# Design review: a nanobody against a DUF2272 domain-containing protein

The target is a DUF2272 domain-containing protein from Hyphomicrobiales.

Target sequence: MKANIFAARVVLALALSHSPLAAEPAYDMGILRAMVNDLDHHDPYMRLNGAVAACLAGEGDQYLTTSWFEDHGWKPRVDADMGIVEMRKPGADNMFAWVAEDGSSCRVWSEEIGTAAVKTLLKDLMLAARIRAEKSTGENGCSGLTLVAGNVGYSVEITSSGNDPVCNAADNSAVHFIRAEG

Starting nanobody, numbered sequentially rather than by an antibody scheme: QVKLEESGGGLVQAGGSLRLSCAASERSFGVQAMAWFRQAPGAEREFVAVILRSGTRTYYADSVKGRFTISRDNAKVTVYLQMNNLKREDTAVYFCAVIVLDDNEDQIVFKLYWGQGTQVTVSS

Folding the sequences together gives this model.
């Protein structure tokens, strides 16, 4: 069973059949919501899973996205010049998230988790939450995906951290979710 | 094709416990995740718990967290759900599910296989 022409197909390469949306979202959202609780985890890998889940559970809405982080003790800092809200958990400075004020993107940075581990993490999350993806190449020429979570389409890319990203790093990473609307 | 054999359902008093089991056929599959869902009369099927292949990553619906424990035996390709402190609201048909990754050059997709379900009825 598939939604007729995925609602995000107009803006994404993914195909969705038409379906009664009220009957479909429960699986993805329930599991993603459970994974958001990892934002409290002491293990950085699990905490990163929580942050990725929060990006996806935010459904492209800045306030919902930041509320997931805030409910788990992460603190916001608004940067109006960049148009983002930066989310950081006190005492865990090697990881943070940037949530665009207009809901257009959510990016999670780690200064201790490498790109290969993030690729595995994202695949495991997608499997558990039943999220399909098409493989792609992101803006930086690195491994990417296009996917739909709930009713929101995303382009996703995994890179090293920092301002001059490369595609592979052993101990740092960034995962960038860009909402695929025009 | 993955075939699933569920057991362990039944009638139990509120506050009691049940243990559900679901064995998956081991045919030619790397089973990546196993899960339990439930469906109460007149309701949509809802997520209960999921366990990934490593056995250390588990996730629960808020309504059952702290009362239910999911576990798996990889050698037997069997998933369990230990259900403690059962409430009337837990009354449902419980479905085992197996999620098999279909990862190729162009896509990351999955195949989902369902058991027939086992009835759990919690009486007062």
């Amino acid at each position: 069973m598939k939604a007729n022409i995925f609602a995000a197909r107009v803006v994404l390469a993914l195909a969705l059949s038409h379906s009664p949306l009220a009957a479909e979202p429960a699986y993805d959202m329930g599991i993603l919501r459970a994974m958001v609780n990892d934002l409290d985890h002491h293990d950085p890998y699990m905490r990163l899973n929580g942050a990725v889940a929060a990006c996806l559970a935010g459904e492209g809405d800045q306030y919902l996205t930041t509320s997931w982080f805030e409910d788990h003790g992460w603190k916001p800092r608004v940067d109006a010049d960049m148009g983002i809200v930066e989310m950081r958990k006190p005492g865990a400075d090697n990881m943070f998230a940037w949530v665009a004020e207009d809901g257009s993107s959510c990016r999670v940075w780690s200064e201790e988790i490498g790109t290969a581990a993030v690729k595995t993490l994202l695949k495991d999350l997608m499997l558990a939450a039943r999220i399909r993806a098409e493989k792609s190449t992101g803006e930086n020429g690195c491994s990417g995906l296009t996917l739909v979570a709930g009713n929101v389409g995303y382009s996703v890319e995994i890179t090293s951290s920092g301002n001059d990203p490369v595609c592979n790093a052993a101990d740092n990473s960034a995962v960038h979710f860009i909402r695929a609307e025009g | 094709q993955v075939k699933l054999e569920e057991s362990g359902g039944g009638l139990v008093q509120a506050g009691g416990s049940l243990r559900l089991s679901c064995a998956a056929s081991e045919r030619s599959f790397g089973v990546q995740a196993m899960a339990w869902f439930r469906q109460a009369p007149g309701a949509e099927r809802e997520f209960v718990a999921v366990i990934l292949r490593s056995g250390t990553r588990t996730y629960y619906a808020d309504s059952v967290k702290g009362r239910f424990t999911i576990s798996r035996d990889n050698a037997k390709v069997t998933v369990y759900l230990q259900m403690n402190n059962l409430k009337r609201e837990d009354t449902a048909v419980y479905f085992c599910a197996v999620i098999v990754l279909d990862d190729n050059e162009d896509q990351i997709v999955f195949k989902l296989y369902w058991g027939q379900g086992t009835q759990v009825t919690v009486s007062s």

All structures and outcomes described here are model predictions, and none has been tested by experiment.

1. L101Y, in the binder's CDR3, is predicted to impair binding relative to the starting design, which serves as the first reference. Leu101 rests against target Lys123 and Leu127, and tyrosine meets the same residues. The contacts do not explain the loss, though the larger ring may fit this surface less comfortably. Leucine stays.

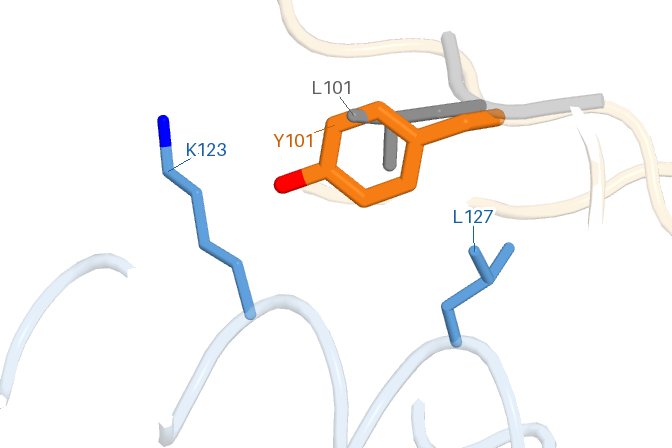
L101Y beside target Lys123 and Leu127, with the old side chain in gray, the new one in orange and target residues in blue. The close-ups each come from a single predicted structure, whose polar contacts are dashed; the text goes by what most predictions agree on, which may be fewer bonds.

2. L52E/E105L underperforms the reference in silico and is set aside. In CDR2, Leu52 lies against target Asp124, whereas glutamate only grazes Met35, Asp124 and Ala128. CDR3 position 105 brushes target Lys135 with either side chain. Looser packing and a negative charge next to Asp124 make L52E the likelier cause, although the swaps are not separated.

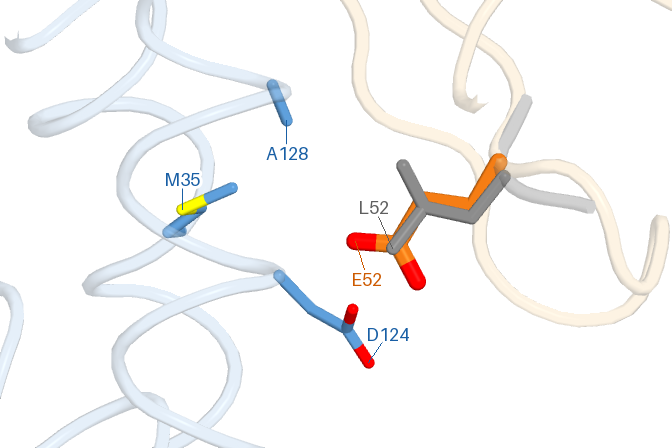
L52E with target Met35, Asp124 and Ala128.

3. Y59L/I108N is a far poorer predicted binder and is dropped. Tyr59 of CDR2 sits against target Ala34, Met35 and Asp38 and hydrogen-bonds to Asp38 and Asn49; leucine keeps only the Met35 contact. Ile108 of CDR3 nestles among target Met126, Lys135 and Leu145 and pairs its backbone with Ala133, while asparagine merely skims Arg132. The binder also shifts on the target. Disturbing separate anchors at once probably accounts for the size of the loss.

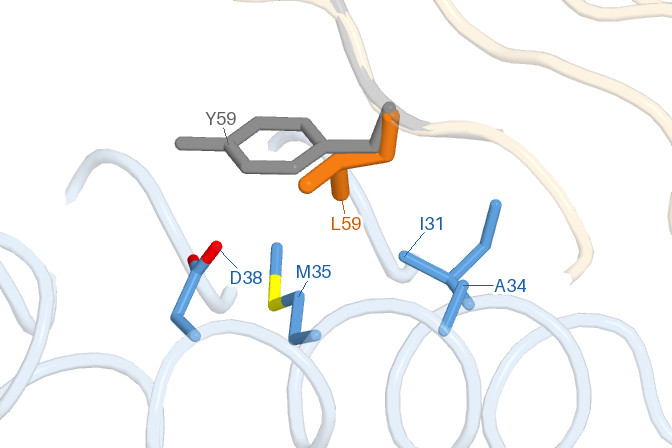
Y59L near target Ile31, Ala34, Met35 and Asp38, with the old binder laid onto the new pose.

4. Q32H/L52H/F110Y is predicted to impair binding. In CDR1, histidine loses the contact Gln32 makes with target Leu127. Binder His52 gains a hydrogen bond to target Asp124, and binder Arg53 gains a salt bridge to it. In CDR3, Tyr110 keeps the packing on target Arg130, Ile131 and Arg132 and adds a hydrogen bond to the Arg130 backbone. These polar bonds may not repay the cost of displacing water, but no single swap can be blamed. The reference stands.

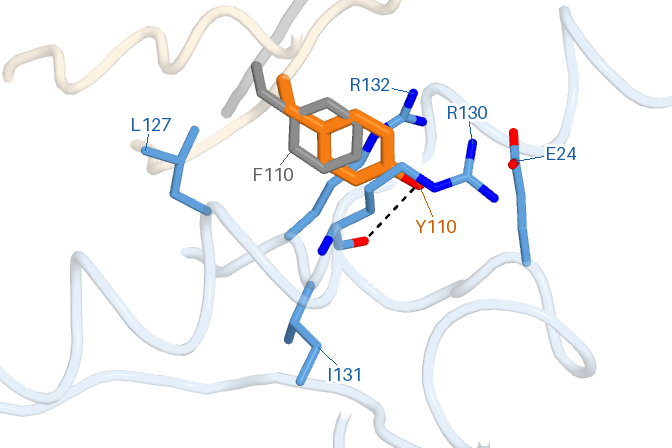
F110Y with target Leu127, Arg130, Ile131 and Arg132.

5. V109D, in CDR3, outperforms the reference in silico. Val109 lies against target Arg132, and aspartate preserves that contact while adding a salt bridge. A short acidic side chain suits this basic target loop, and the charge pairing is the likely source of the gain. This variant becomes the reference.

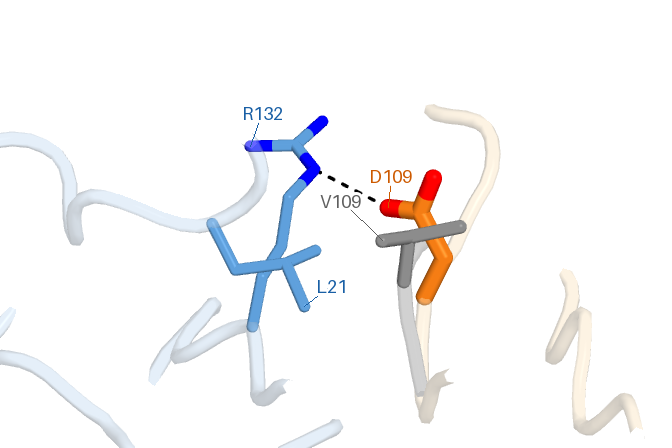
V109D with target Leu21 and Arg132.

6. Y59L/D109P underperforms by a wide margin in silico and is discarded. The binder cannot be placed reliably on the target, so no new contacts can be read. Leucine lacks the ring and hydroxyl of binder Tyr59, while proline removes the charge facing target Arg132 and constrains the CDR3 backbone. Either or both could be responsible.

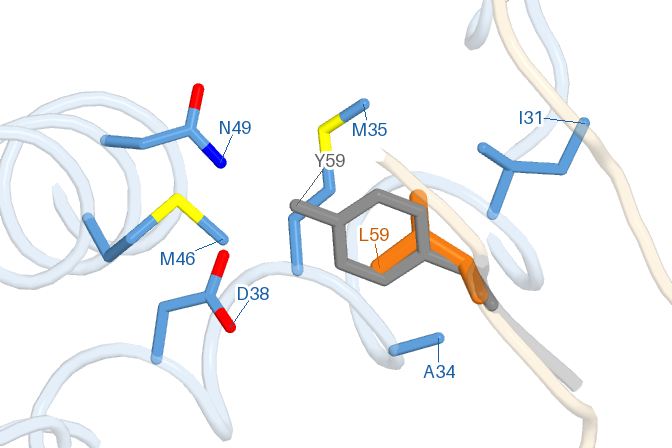
Y59L with target Ala34, Met35, Asp38 and Asn49.

7. G30R leaves predicted binding about the same. This CDR1 position makes no lasting contact with the target as glycine or as arginine, which probably explains why so large a swap matters so little. Elsewhere, binder Phe110 picks up target Leu127 without evident benefit. The reference keeps Gly30.

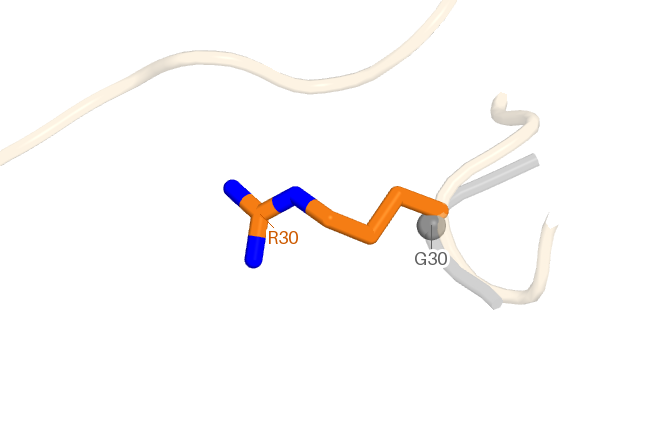
G30R, with no target residue near enough to be drawn.

8. D103W gives a poorer predicted binder. Asp103 in CDR3 forms salt bridges with target Lys123 and Lys135, whereas tryptophan finds no stable partner. Binder Ile108 also loses its packing against target Lys123 and Leu145, although binder Ile99 gains contact with Arg130 of the target. The lost charge pairing and the disturbed packing nearby may both contribute. Asp103 is retained.

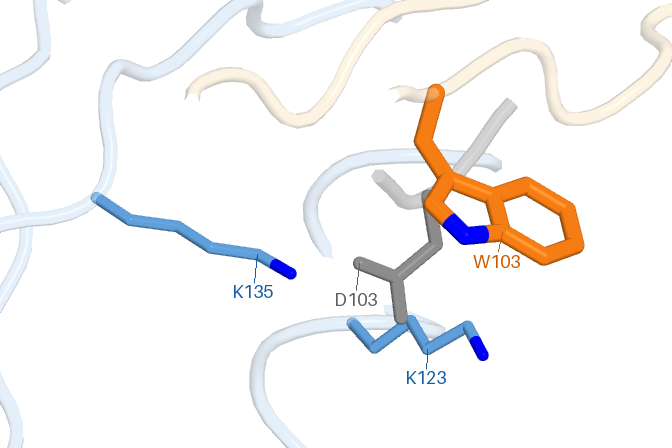
D103W with target Lys123 and Lys135.

9. Y59I/N104D/D109W is predicted to impair binding severely and is not kept. Ile59 still touches target Ala34 and Met35 but loses the hydrogen bonds to Asp38 and Asn49. Binder Arg57 leaves target Asn49 and Asp124 for a salt bridge with Asp38. In CDR3, position 104 keeps its backbone hydrogen bond to target Lys135, and Trp109 lies on target Arg132 without a salt bridge. Tyr59 is missing from every large loss so far, which makes its removal the leading suspect, though not a proven cause.

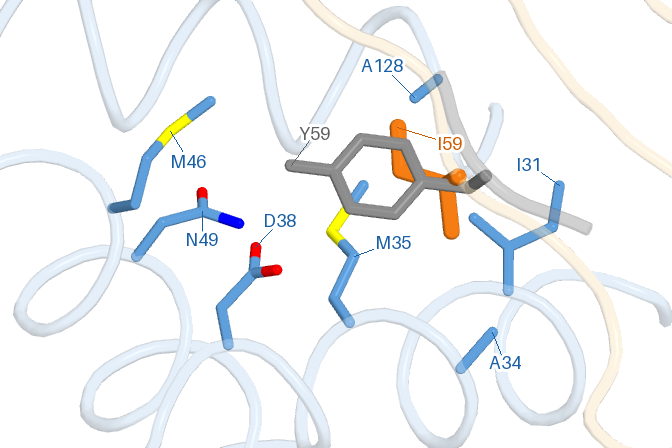
Y59I with target Ala34, Met35, Asp38, Met46 and Asn49.

10. D106R/Q107Y/L112E, all in CDR3, is a better predicted binder. Position 106 pairs with target Lys135 backbone to backbone, a bond that survives the charge reversal. Gln107 touches target Leu21, while tyrosine lies against Glu134 instead. At position 112, glutamate turns a nonpolar contact with target Arg130 into a salt bridge. That echoes V109D and is a plausible explanation, but the gain belongs to the set. All three swaps enter the reference.

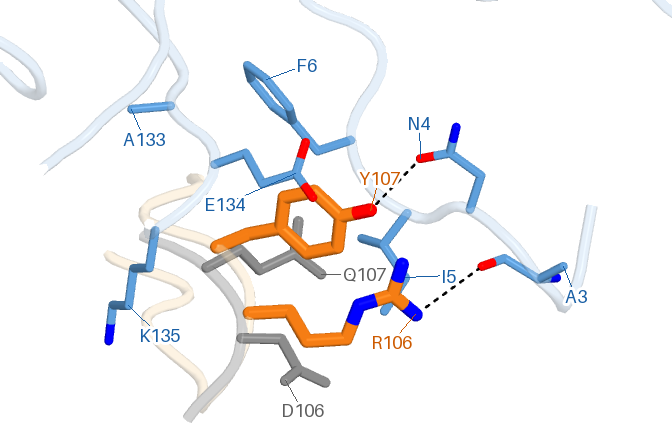
Q107Y and D106R with target Ala133, Glu134, Lys135 and the stretch from Ala3 to Phe6.

11. L52F performs on a par with the reference in silico. Leu52 now only grazes target Asp124 and Ala128, and phenylalanine packs against both as well as Met35. Framework Phe37 gains contact with target Asp28, while binder Phe110 loses a backbone hydrogen bond to target Arg132. There seems to be room for a ring at position 52 but no net reward for it, and leucine stays.

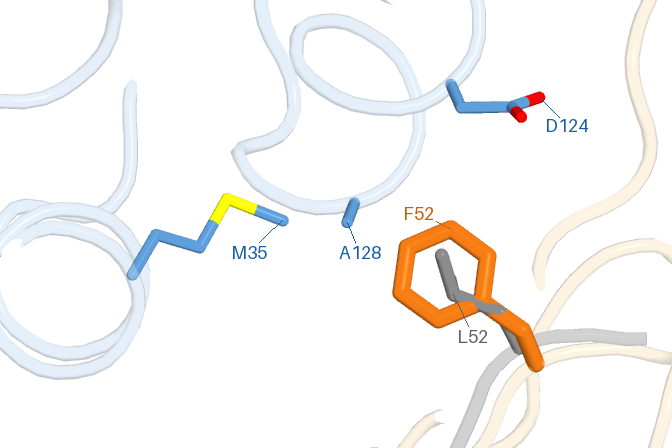
L52F with target Met35, Asp124 and Ala128.

12. D103E/Y107F/I108G makes little difference to predicted binding and is not adopted. Glu103 loses the salt bridges to target Lys123 and Lys135, and Gly108 gives up the isoleucine's packing and its backbone bond to target Ala133. However, binder Phe107 leaves target Glu134 to settle against Lys123, Met126 and Leu145. The ring appears to stand in for Ile108, suggesting that covering this hydrophobic patch matters more than which residue covers it.

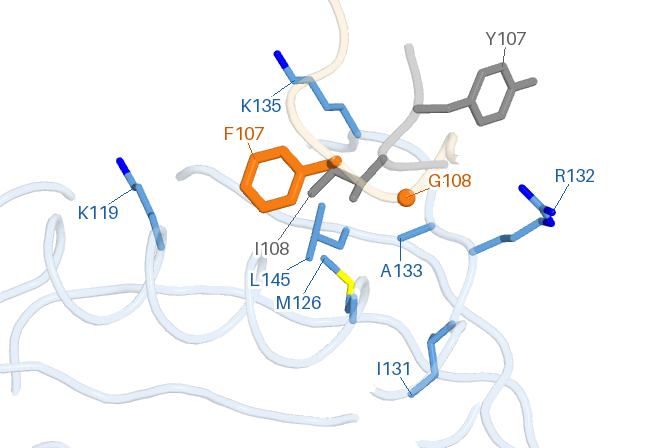
Y107F and I108G near target Met126, Ala133, Lys135 and Leu145, with the old binder laid onto the new pose.

13. Y107E is neither a better nor a poorer predicted binder. The tyrosine's packing on target Glu134 gives way to glancing contacts with Ala133, Glu134 and Lys135, and framework Phe47 gains contact with target Ala34. With binder Ile108 in place, the side chain at 107 seems to contribute little. The reference retains tyrosine.

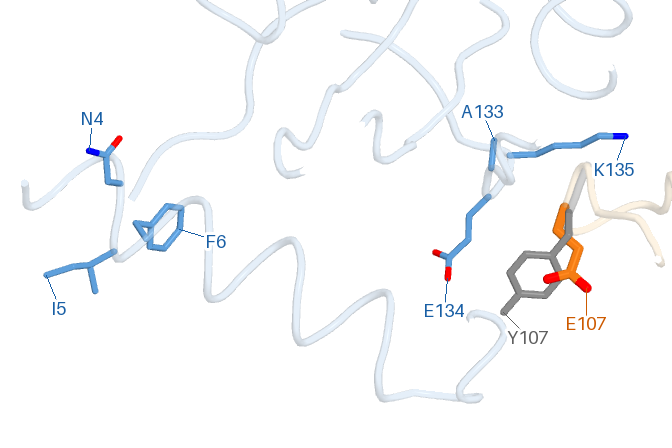
Y107E with target Ala133, Glu134 and Lys135.

14. F110W/E112W greatly underperforms in silico. Trp110 touches the same target residues as phenylalanine, namely Arg130, Ile131 and Arg132, while Trp112 replaces the salt bridge to Arg130 with simple packing. The lost charge may be only part of the reason, since the starting design also lacks it; two bulky rings could also crowd this target loop. Neither swap is kept.

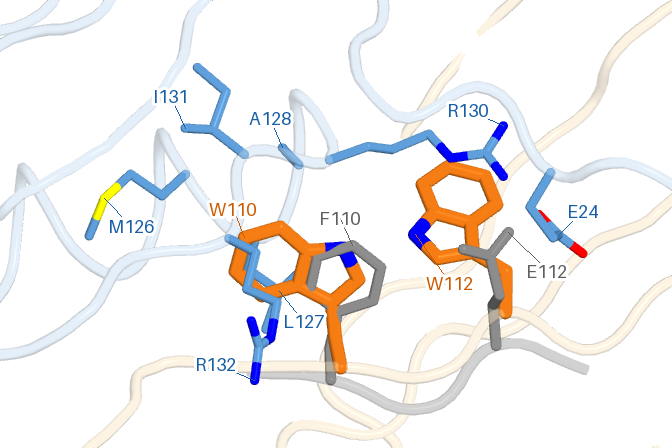
F110W and E112W with target Leu127, Arg130, Ile131 and Arg132.

15. Y59I/R106L/Y107E is predicted to impair binding, so the reference holds. Leu106 keeps the backbone pairing with target Lys135, and Glu107 makes the same light contacts as in variant 13, where it is neutral alone. Ile59 again lacks the hydrogen bonds to target Asp38 and Asn49. The pose shifts, and binder Arg57 trades target Asn49 and Asp124 for Asp38, as in variant 9. This repeated pattern points to Y59I as the probable cause.

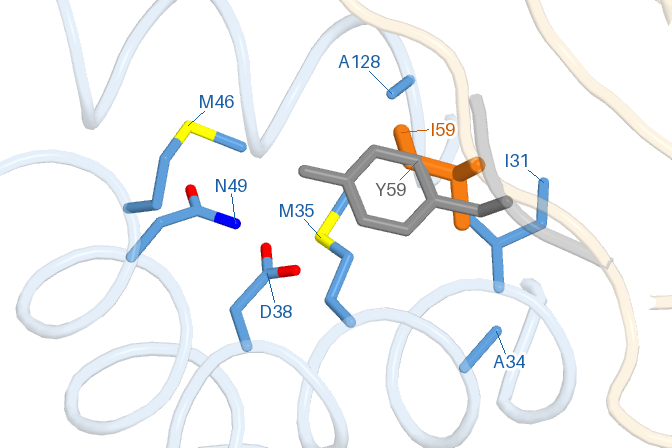
Y59I with target Ile31, Ala34, Met35, Asp38 and Asn49.

16. E105D/D109W roughly matches the reference in silico and is not carried forward. Binder position 105 still only brushes target Lys135. Trp109 loses the salt bridge to target Arg132 but stays against that residue. Given the gain from V109D, a loss might be expected; perhaps a broad ring against arginine compensates in a way valine cannot. The result also suggests that D109W is not the main problem in variant 9.

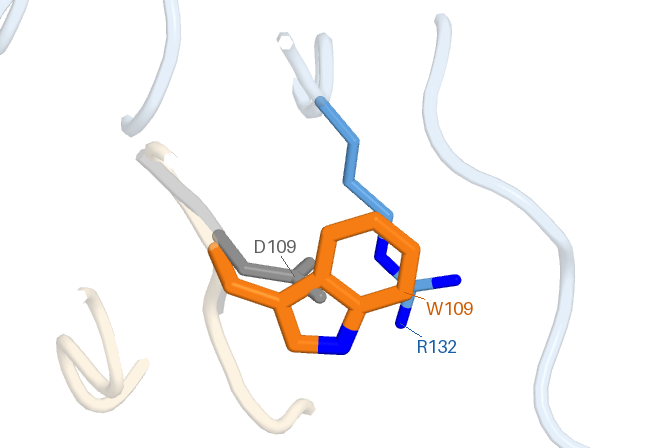
D109W beside target Arg132, with the old binder laid onto the new pose.

17. L101D/E112D is predicted to improve binding. Asp101 forms a salt bridge with target Lys123 while still touching Leu127, and Asp112 holds the bridge to target Arg130 with a shorter side chain. Binder Asp103 also gains packing on Lys123. In CDR2, Arg57 loses its bridge to target Asp124 and Tyr59 its hydrogen bond to target Asn49. The new charge pair plausibly outweighs these losses, though neither swap is tested alone. Both join the reference.

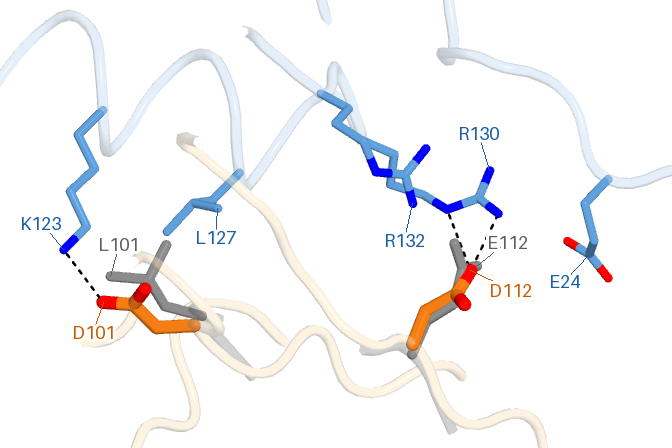
L101D and E112D with target Lys123, Leu127, Arg130 and Arg132.

18. Y107K/F110D yields a poorer predicted binder and is set aside. Lys107 lies on target Glu134 as tyrosine does. Asp110 makes a salt bridge and a backbone hydrogen bond with target Arg132 but gives up the ring's packing across Arg130, Ile131 and Arg132. Since position 107 tolerates other swaps, the missing ring is the likelier cause. Even beside this basic loop, an acid seems a poor trade for broad aromatic contact.

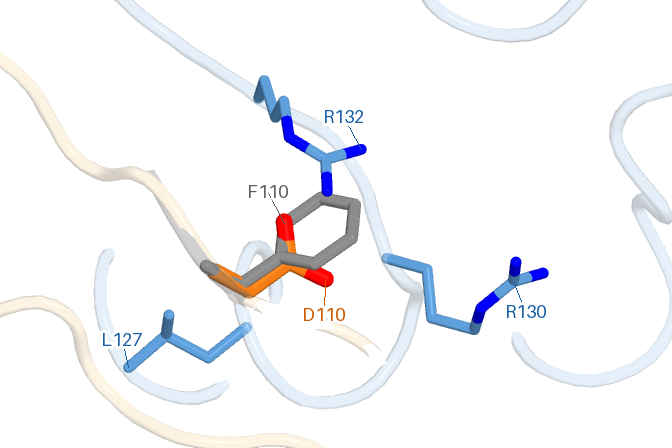
F110D near target Leu127, Arg130 and Arg132, with the old binder laid onto the new pose.

The best design overall is variant 17, which carries L101D/D106R/Q107Y/V109D/L112D relative to the start. It is a far better predicted binder than the starting nanobody, and its interface is modelled with confidence.

Final sequence: QVKLEESGGGLVQAGGSLRLSCAASERSFGVQAMAWFRQAPGAEREFVAVILRSGTRTYYADSVKGRFTISRDNAKVTVYLQMNNLKREDTAVYFCAVIVDDDNERYIDFKDYWGQGTQVTVSS

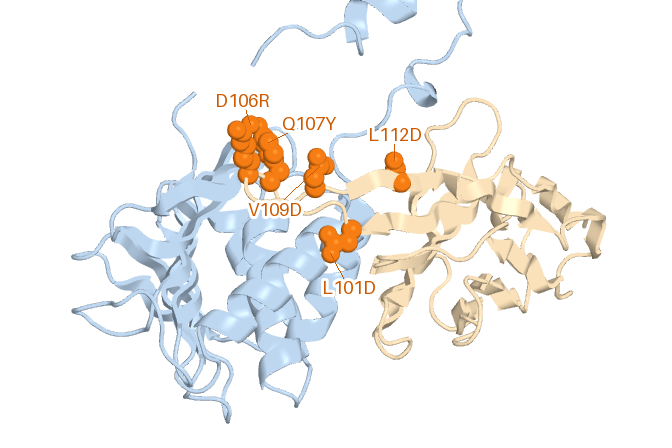
The whole final complex, with the target in pale blue, the binder in pale orange and the side chains that differ from the start as orange spheres.

The predictions favor a CDR3 that meets the target's basic residues with short acidic side chains: Asp101 at target Lys123, Asp103 between Lys123 and Lys135, Asp109 at Arg132 and Asp112 at Arg130. Every predicted gain includes an acid replacing an aliphatic residue that already touches a target lysine or arginine. Individual bridges can be spared in some settings, as the neutral variants with Glu103 or Trp109 show.

They also favor keeping the packing around those charges. On the binder, this means Tyr59 against the target helix bearing Ala34, Met35 and Asp38, and Phe110 across the target loop from Arg130 to Arg132. Target Met126 and Leu145 appear to need hydrophobic cover, normally from binder Ile108, beside the backbone pairing of binder positions 106 and 108 with target Lys135 and Ala133. The side chains at binder positions 30, 105 and 107 look comparatively free to vary.

The models argue against aliphatic replacements for Tyr59, large rings at 101 or 103, paired tryptophans at 110 and 112, asparagine at 108, and acids at 110 or at 52, which faces target Asp124. Apart from those at 101 and 103, these cautions rest on combined swaps and are less certain.